# Side-chain swaps in a minibinder against a protein arginine phosphatase

The target was the low molecular weight protein arginine phosphatase from Amphibacillus.

Target sequence: MKILFVCTGNTCRSPMAEAILKSKSNFEVQSAGIAAMTGQPTNPKAIDTLKANQIDFSGQSQQLDSELVDWADLILTMTNHHKQVITSHFSSGIDKVFTLKEYTSDDADETWQALKATYLKLEEKRASTSENSTKEEIEACLSEEMAKIRRLEEKLRDLDIVDPFGQNHEAYQQAYQEINSAIDKLIEKLPE

Starting binder sequence: QSEEEEIDAELRIILALYQAAKAEYEANPGDERAELRYELARIRYRVALHERQQVYKEKLERQ

Every structure and effect reported here was computed by a prediction model, not measured.

## Variant 1

The swaps were Leu36 to Met, Arg46 to Ser and Lys57 to Gln, all in the binder's second helix. On the target, Leu36 had grazed Met146, Arg46 had lain against Trp112 and formed a salt bridge with Glu153, and Lys57 had touched Phe98 and Tyr103.

After these swaps, the binder was predicted to hold on about as tightly as the starting design, which remained the incumbent. Ser46 kept only faint contacts, but Met36 met target Glu139 and Met146, Gln57 retained both aromatic partners, and binder Glu61 paired with target Lys189. These gains may have offset the missing arginine.

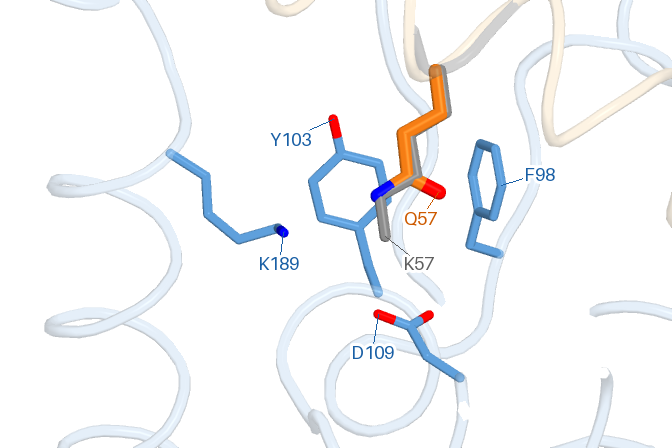
Lys57 to Gln, with the old side chain in gray, the new in orange, and target Phe98, Tyr103, Asp109 and Lys189 in blue. Throughout, dashed lines are the polar contacts of just the one model drawn; some don't hold up in repeat predictions, and the text doesn't count them.

## Variant 2

Leu36 to Met was paired with Ile43 to Val. Ile43, also in the second helix, had sat among target Tyr119, Met146 and Ile149.

The predicted consequence was preserved binding. Met36 touched target Glu139, while Val43 lost Met146 but kept Tyr119 and Ile149, apparently enough hydrophobic contact for this position.

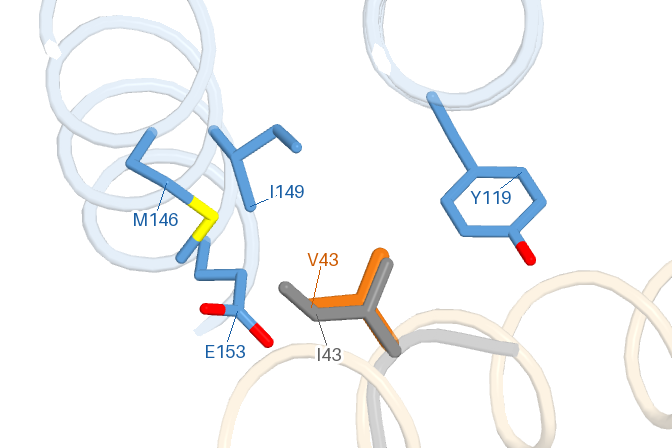
Ile43 to Val, with target Tyr119, Met146, Ile149 and Glu153.

## Variant 3

Leu36 to Met came with Arg37 to His and Glu51 to Asp. Arg37 had made no lasting target contact, whereas Glu51 had formed a salt bridge with target Lys116.

For this variant, the computed strength of binding persisted. His37 stayed free of the target, and Met36 again met target Glu139. The shorter Asp51 lost its packing but kept the salt bridge, suggesting that either acid could serve.

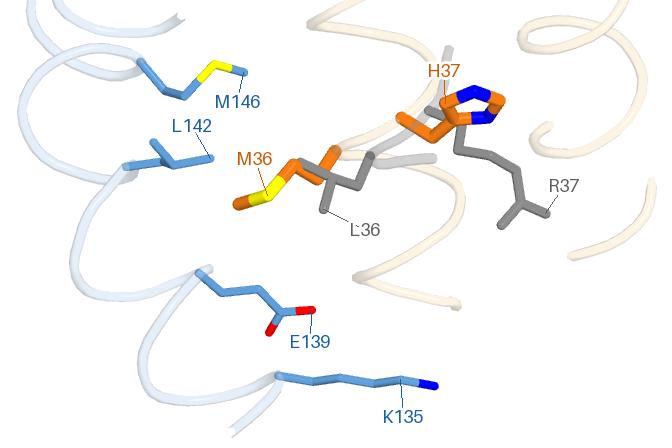
Leu36 to Met and Arg37 to His, with target Lys135, Glu139, Leu142 and Met146.

## Variant 4

The swaps were Arg46 to Gln, Tyr56 to Met and Glu61 to Met. On the target, Arg46 had engaged Trp112 and Glu153, while Tyr56 and Glu61 had hydrogen-bonded to the Asp73 backbone and Tyr103, respectively.

In this binder, the combination reduced predicted binding, and the incumbent stood. Gln46 and Met61 only brushed the target, and Met56 rested against target Asp95. Losing the salt bridge and hydrogen bonds together probably caused the decline, though no swap could be singled out.

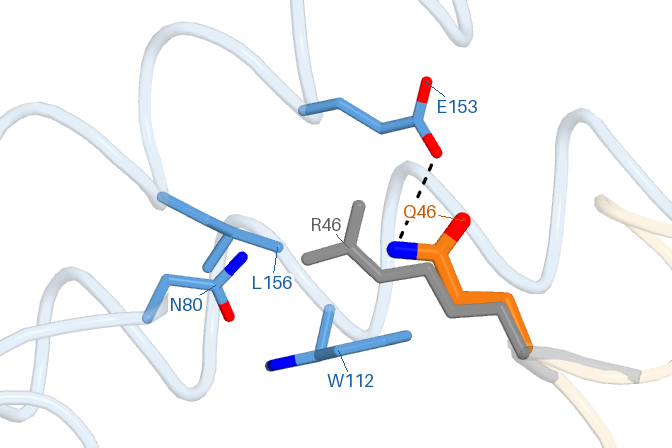
Arg46 to Gln, with target Asn80, Trp112, Glu153 and Leu156.

## Variant 5

This variant combined Gln53 to Ala, Gln54 to Met and Tyr56 to Thr. Gln53 had hydrogen-bonded to target Lys83 and the backbone of Ile94 and Val97. Gln54 had grazed target Phe98, and Tyr56 had lain against Asp95 and Lys96 while bonding to Asp73.

After these swaps, the binder was predicted to hold on more tightly, and it became the incumbent. Ala53 packed against target Phe98, which Met54 only skimmed, and Thr56 hydrogen-bonded to the Asp95 backbone. Binder Arg46 gained a hydrogen bond to target Asn80, and binder Leu49 reached target Ile94. Smaller side chains at 53 and 56 may have seated the helix better, outweighing the lost bonds.

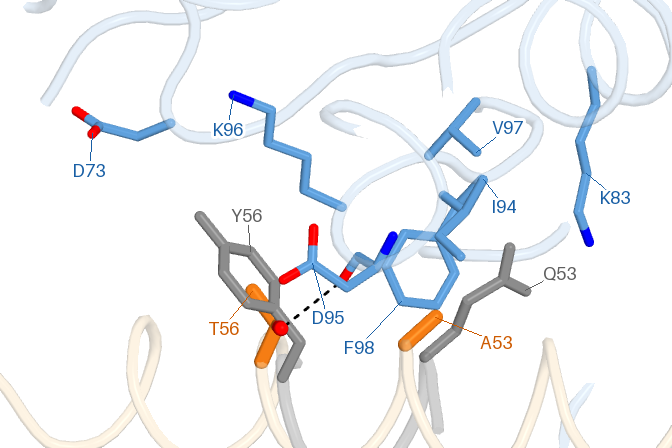
Gln53 to Ala and Tyr56 to Thr, with target Asp73, Lys83 and Ile94 through Phe98.

## Variant 6

Leu11 to Met, in the first helix, accompanied Ala53 to Lys. Leu11 had brushed target Ile94, and Ala53 had rested on target Phe98.

The modelled consequence was weakened binding, so neither swap was kept. Met11 had no lasting contact. Lys53 hydrogen-bonded to the target's Val97 backbone but brought its positive charge near Lys83, and binder Arg46 lost its bond to target Asn80. Repulsion and added bulk were plausible causes.

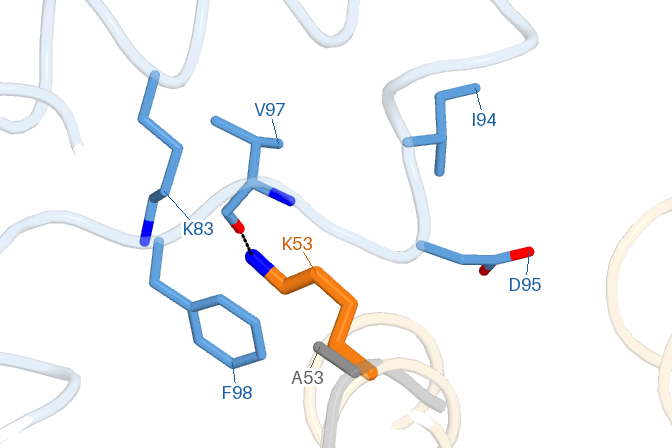
Ala53 to Lys, with target Lys83, Ile94, Asp95, Val97 and Phe98.

## Variant 7

The swaps were Arg42 to Tyr and Val47 to Gln. Arg42 had formed a salt bridge with target Glu153, and Val47 had touched target Leu115 and Lys116.

For this variant, the predicted strength of binding shrank, leaving the incumbent in place. Tyr42 lost the bridge and merely grazed target Gln84. Gln47 met target Trp112 and Lys116 and bonded to the Leu115 backbone, while binder Arg46 lost target Asn80. Either newcomer might have disturbed the fit around Arg46.

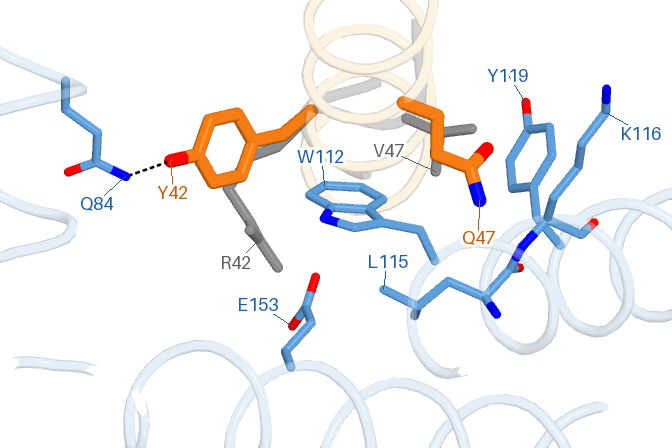
Val47 to Gln and Arg42 to Tyr, with target Gln84, Trp112, Leu115, Lys116 and Glu153.

## Variant 8

Arg46 to Lys and His50 to Leu came with Gln63 to Ile at the binder's tail. On the target, Arg46 had linked Asn80, Trp112 and Glu153, His50 had touched Trp112, and Gln63 had grazed Pro191.

In this binder, the swaps sharply reduced predicted binding and were dropped. Lys46 touched target Glu153 without a salt bridge and lost its other partners. Leu50 met target Trp112 and Leu115, and Ile63 found no steady partner. Lysine kept the charge but probably could not replace arginine's flat, hydrogen-bonding guanidinium group, although losing His50 may also have mattered.

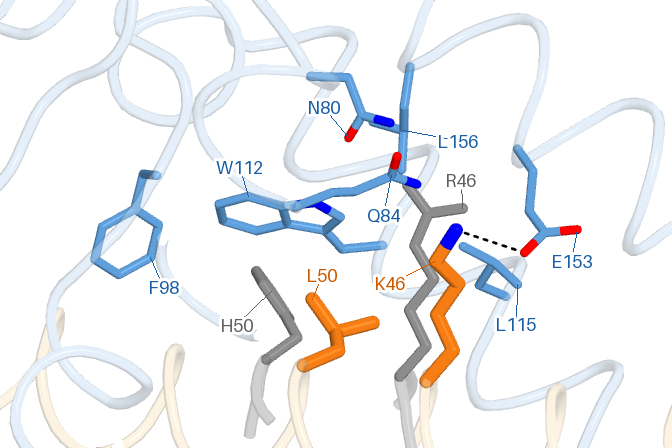
Arg46 to Lys and His50 to Leu, with target Asn80, Trp112, Leu115 and Glu153.

## Variant 9

Arg42 to Asn was paired with Gln63 to Leu, replacing a salt-bridge partner of target Glu153 and a faint contact with target Pro191.

After these swaps, the binder was expected to hold on about as tightly as the incumbent, which stayed. Asn42 had no lasting contact, and Leu63 skimmed target Met1 and Pro191. The bridge from position 42 thus seemed dispensable, and its loss alone was unlikely to explain variant 7.

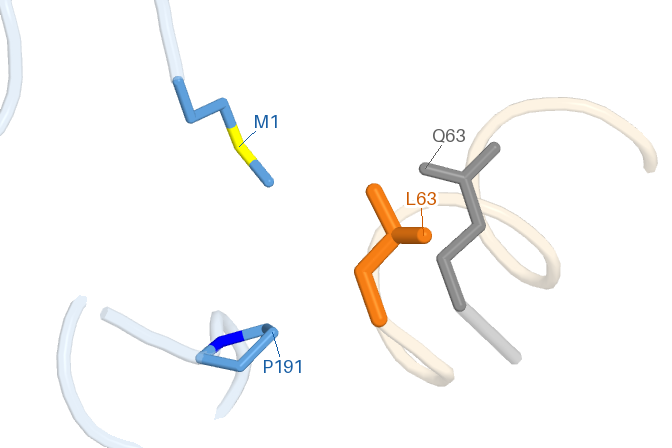
Gln63 to Leu, with target Met1 and Pro191.

## Variant 10

The swaps were Ile7 to Leu in the first helix and Leu49 to Gln in the second. Ile7 had lacked a steady target contact, while Leu49 had lain against target Thr87 and Ile94.

The predicted consequence was strengthened binding, and this variant became the incumbent. Gln49 kept both contacts and added hydrogen bonds to the target backbone at Ile94 and Val97, where binder Gln53 had originally bonded. An amide can both donate and accept such bonds, making Gln49 the likelier contributor. Leu7 stayed off the target, but an indirect effect was not excluded.

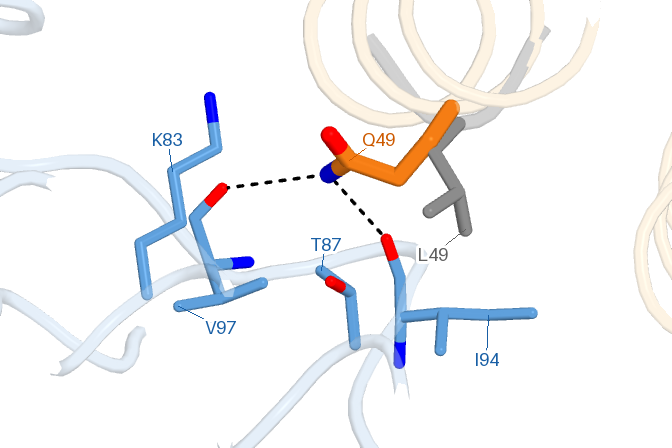
Leu49 to Gln, with target Lys83, Thr87, Ile94 and Val97.

## Variant 11

Glu32 to Asp and Glu58 to Arg lay toward opposite ends of the second helix. Glu32 had paired with target Lys135 near the like-charged Glu136, and Glu58 had no steady partner.

For this variant, the modelled strength of binding persisted, and the incumbent was retained. Asp32 kept the salt bridge and avoided target Glu136, while Arg58 stayed unengaged. The relieved repulsion had presumably cost little.

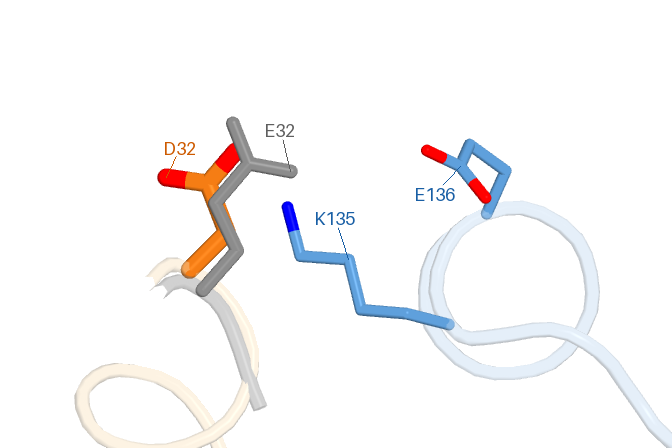
Glu32 to Asp, with target Lys135 and Glu136.

## Variant 12

Glu32 to Asp returned with Leu36 to Phe and Arg44 to Tyr. On the target, Glu32 had paired with Lys135, Leu36 had touched Ile138, Glu139 and Met146, and Arg44 had rested on Tyr119.

In this binder, the swaps did not alter predicted binding. Asp32 and Tyr44 kept those partners, while Phe36 shifted to target Arg126 and Leu142, apparently trading one packing surface for a comparable one.

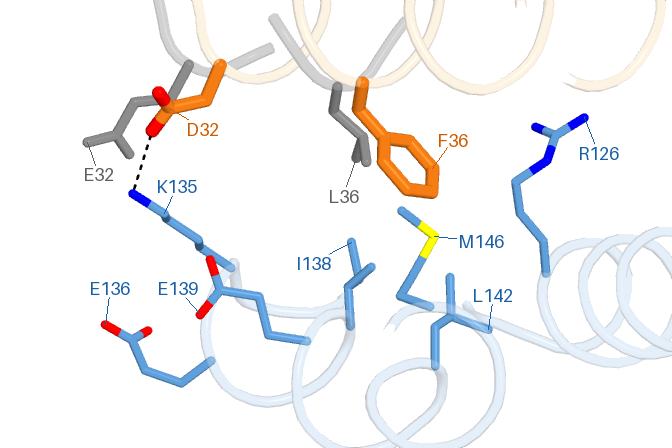
Leu36 to Phe and Glu32 to Asp, with target Arg126, Lys135, Ile138, Glu139, Leu142 and Met146.

## Variant 13

Arg44 to Tyr was combined with Glu51 to Asp. The old residues had contacted target Tyr119 and Lys116, respectively.

After these swaps, the binder's predicted hold was about as tight as the incumbent's. Tyr44 still lay against target Tyr119, and Asp51 maintained the salt bridge with Lys116, so each probably did its predecessor's job.

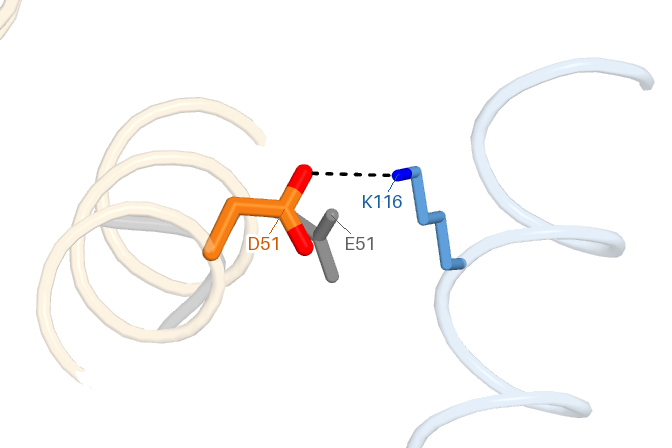
Glu51 to Asp, with target Lys116.

## Variant 14

The swaps were Glu32 to Asp, Glu51 to Asp and Leu60 to Ile. The glutamates had paired with target Lys135 and Lys116, and Leu60 had touched target Met1 and Leu74.

The computed consequence was preserved binding. Both salt bridges survived the shortening. Ile60 retained only target Met1, suggesting that the Leu74 contact contributed little.

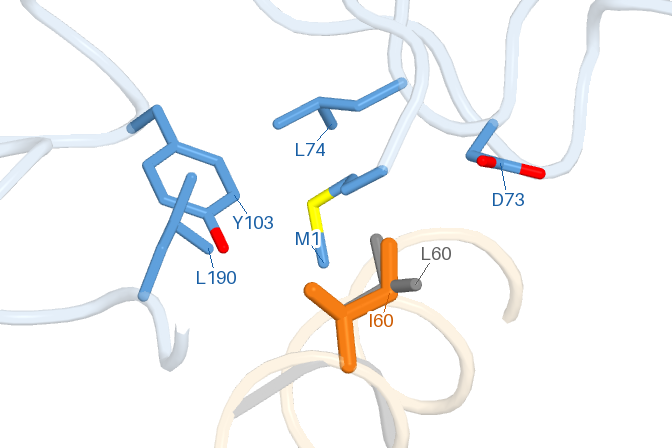
Leu60 to Ile, with target Met1, Asp73, Leu74, Tyr103 and Leu190.

## Variant 15

Glu10 to Leu, in the first helix, accompanied Arg44 to Tyr. Glu10 had made no lasting contact, and Arg44 had leaned on target Tyr119.

For this variant, the predicted strength of binding held steady, and the incumbent remained. Leu10 stayed off the target, and Tyr44 again met Tyr119. Position 44 seemed to supply packing surface without needing a charge.

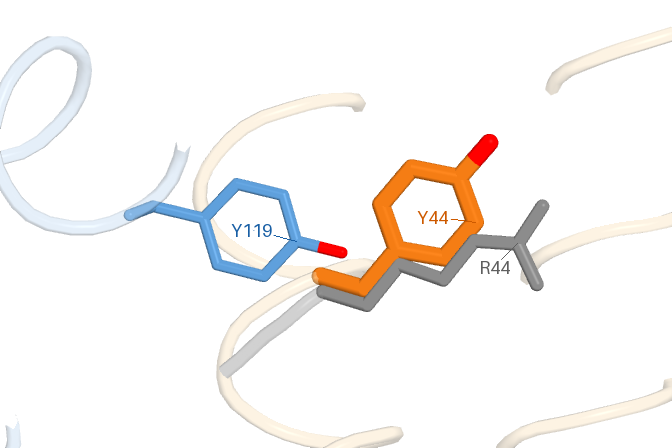
Arg44 to Tyr, with target Tyr119.

## Variant 16

The swaps were Leu11 to Tyr and Arg46 to Gln. Leu11 had touched target Ile94, and Arg46 had engaged target Asn80, Trp112 and Glu153.

In this binder, the pair greatly reduced predicted binding and was discarded. Tyr11 still met target Ile94, but the shorter, neutral Gln46 only brushed Gln84, Trp112 and Glu153. Losing arginine's network was the likeliest cause, although binder Tyr45 also lost target Thr87, and the bulkier Tyr11 could have contributed.

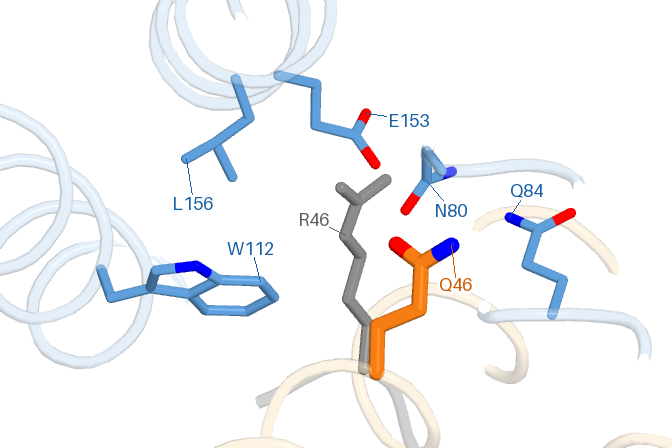
Arg46 to Gln, with target Asn80, Gln84, Trp112 and Glu153.

## Variant 17

Arg52 to Lys was paired with Ala53 to Gly. Arg52 had formed a salt bridge with target Asp95, and Ala53 had sat against target Phe98.

After these swaps, the binder was predicted to hold on more loosely than the incumbent. Lys52 touched Asp95 without the bridge, and Gly53 scarcely reached the target. Binder Met54 and Lys57 lost target Phe98, and binder Gln49 lost its bond to Val97. The missing bridge, the missing methyl group and glycine's tendency to loosen helices could all have contributed.

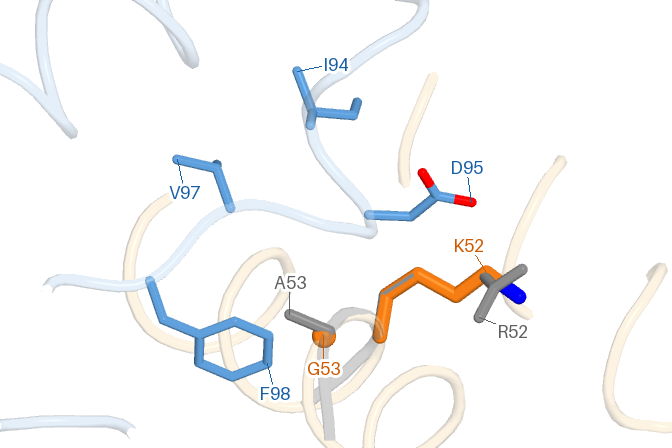
Ala53 to Gly and Arg52 to Lys, with target Ile94, Asp95, Val97 and Phe98.

## The final design and what the target wanted

The best design by predicted binding was variant 10, carrying Ile7 to Leu, Leu49 to Gln, Gln53 to Ala, Gln54 to Met and Tyr56 to Thr.

Final sequence: QSEEEELDAELRIILALYQAAKAEYEANPGDERAELRYELARIRYRVAQHERAMVTKEKLERQ

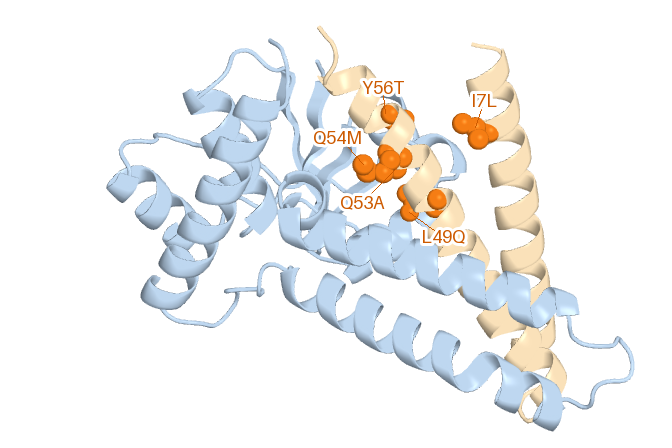
The final complex, with the target pale blue, the binder pale orange and side chains differing from the start as orange spheres.

The predictions favored an interface carried by the binder's second helix, though grouped swaps made each assignment an inference. Facing target Ile94 through Phe98, they favored a backbone-bonding amide at 49, arginine at 52, a small alanine at 53 and a compact hydrogen-bonding threonine at 56. At 46 they favored arginine, joining target Asn80, Trp112 and Glu153. Its replacement was tolerated only as serine, alongside other swaps and before the Asn80 bond appeared.

The predictions allowed more freedom elsewhere: different hydrophobic residues at 36, 43 and 60, arginine or tyrosine at 44, and either acid at 32 and 51 opposite the target's lysines. They disfavored variants with lysine or glutamine at 46, lysine or glycine at 53, or tyrosine at 42 together with glutamine at 47.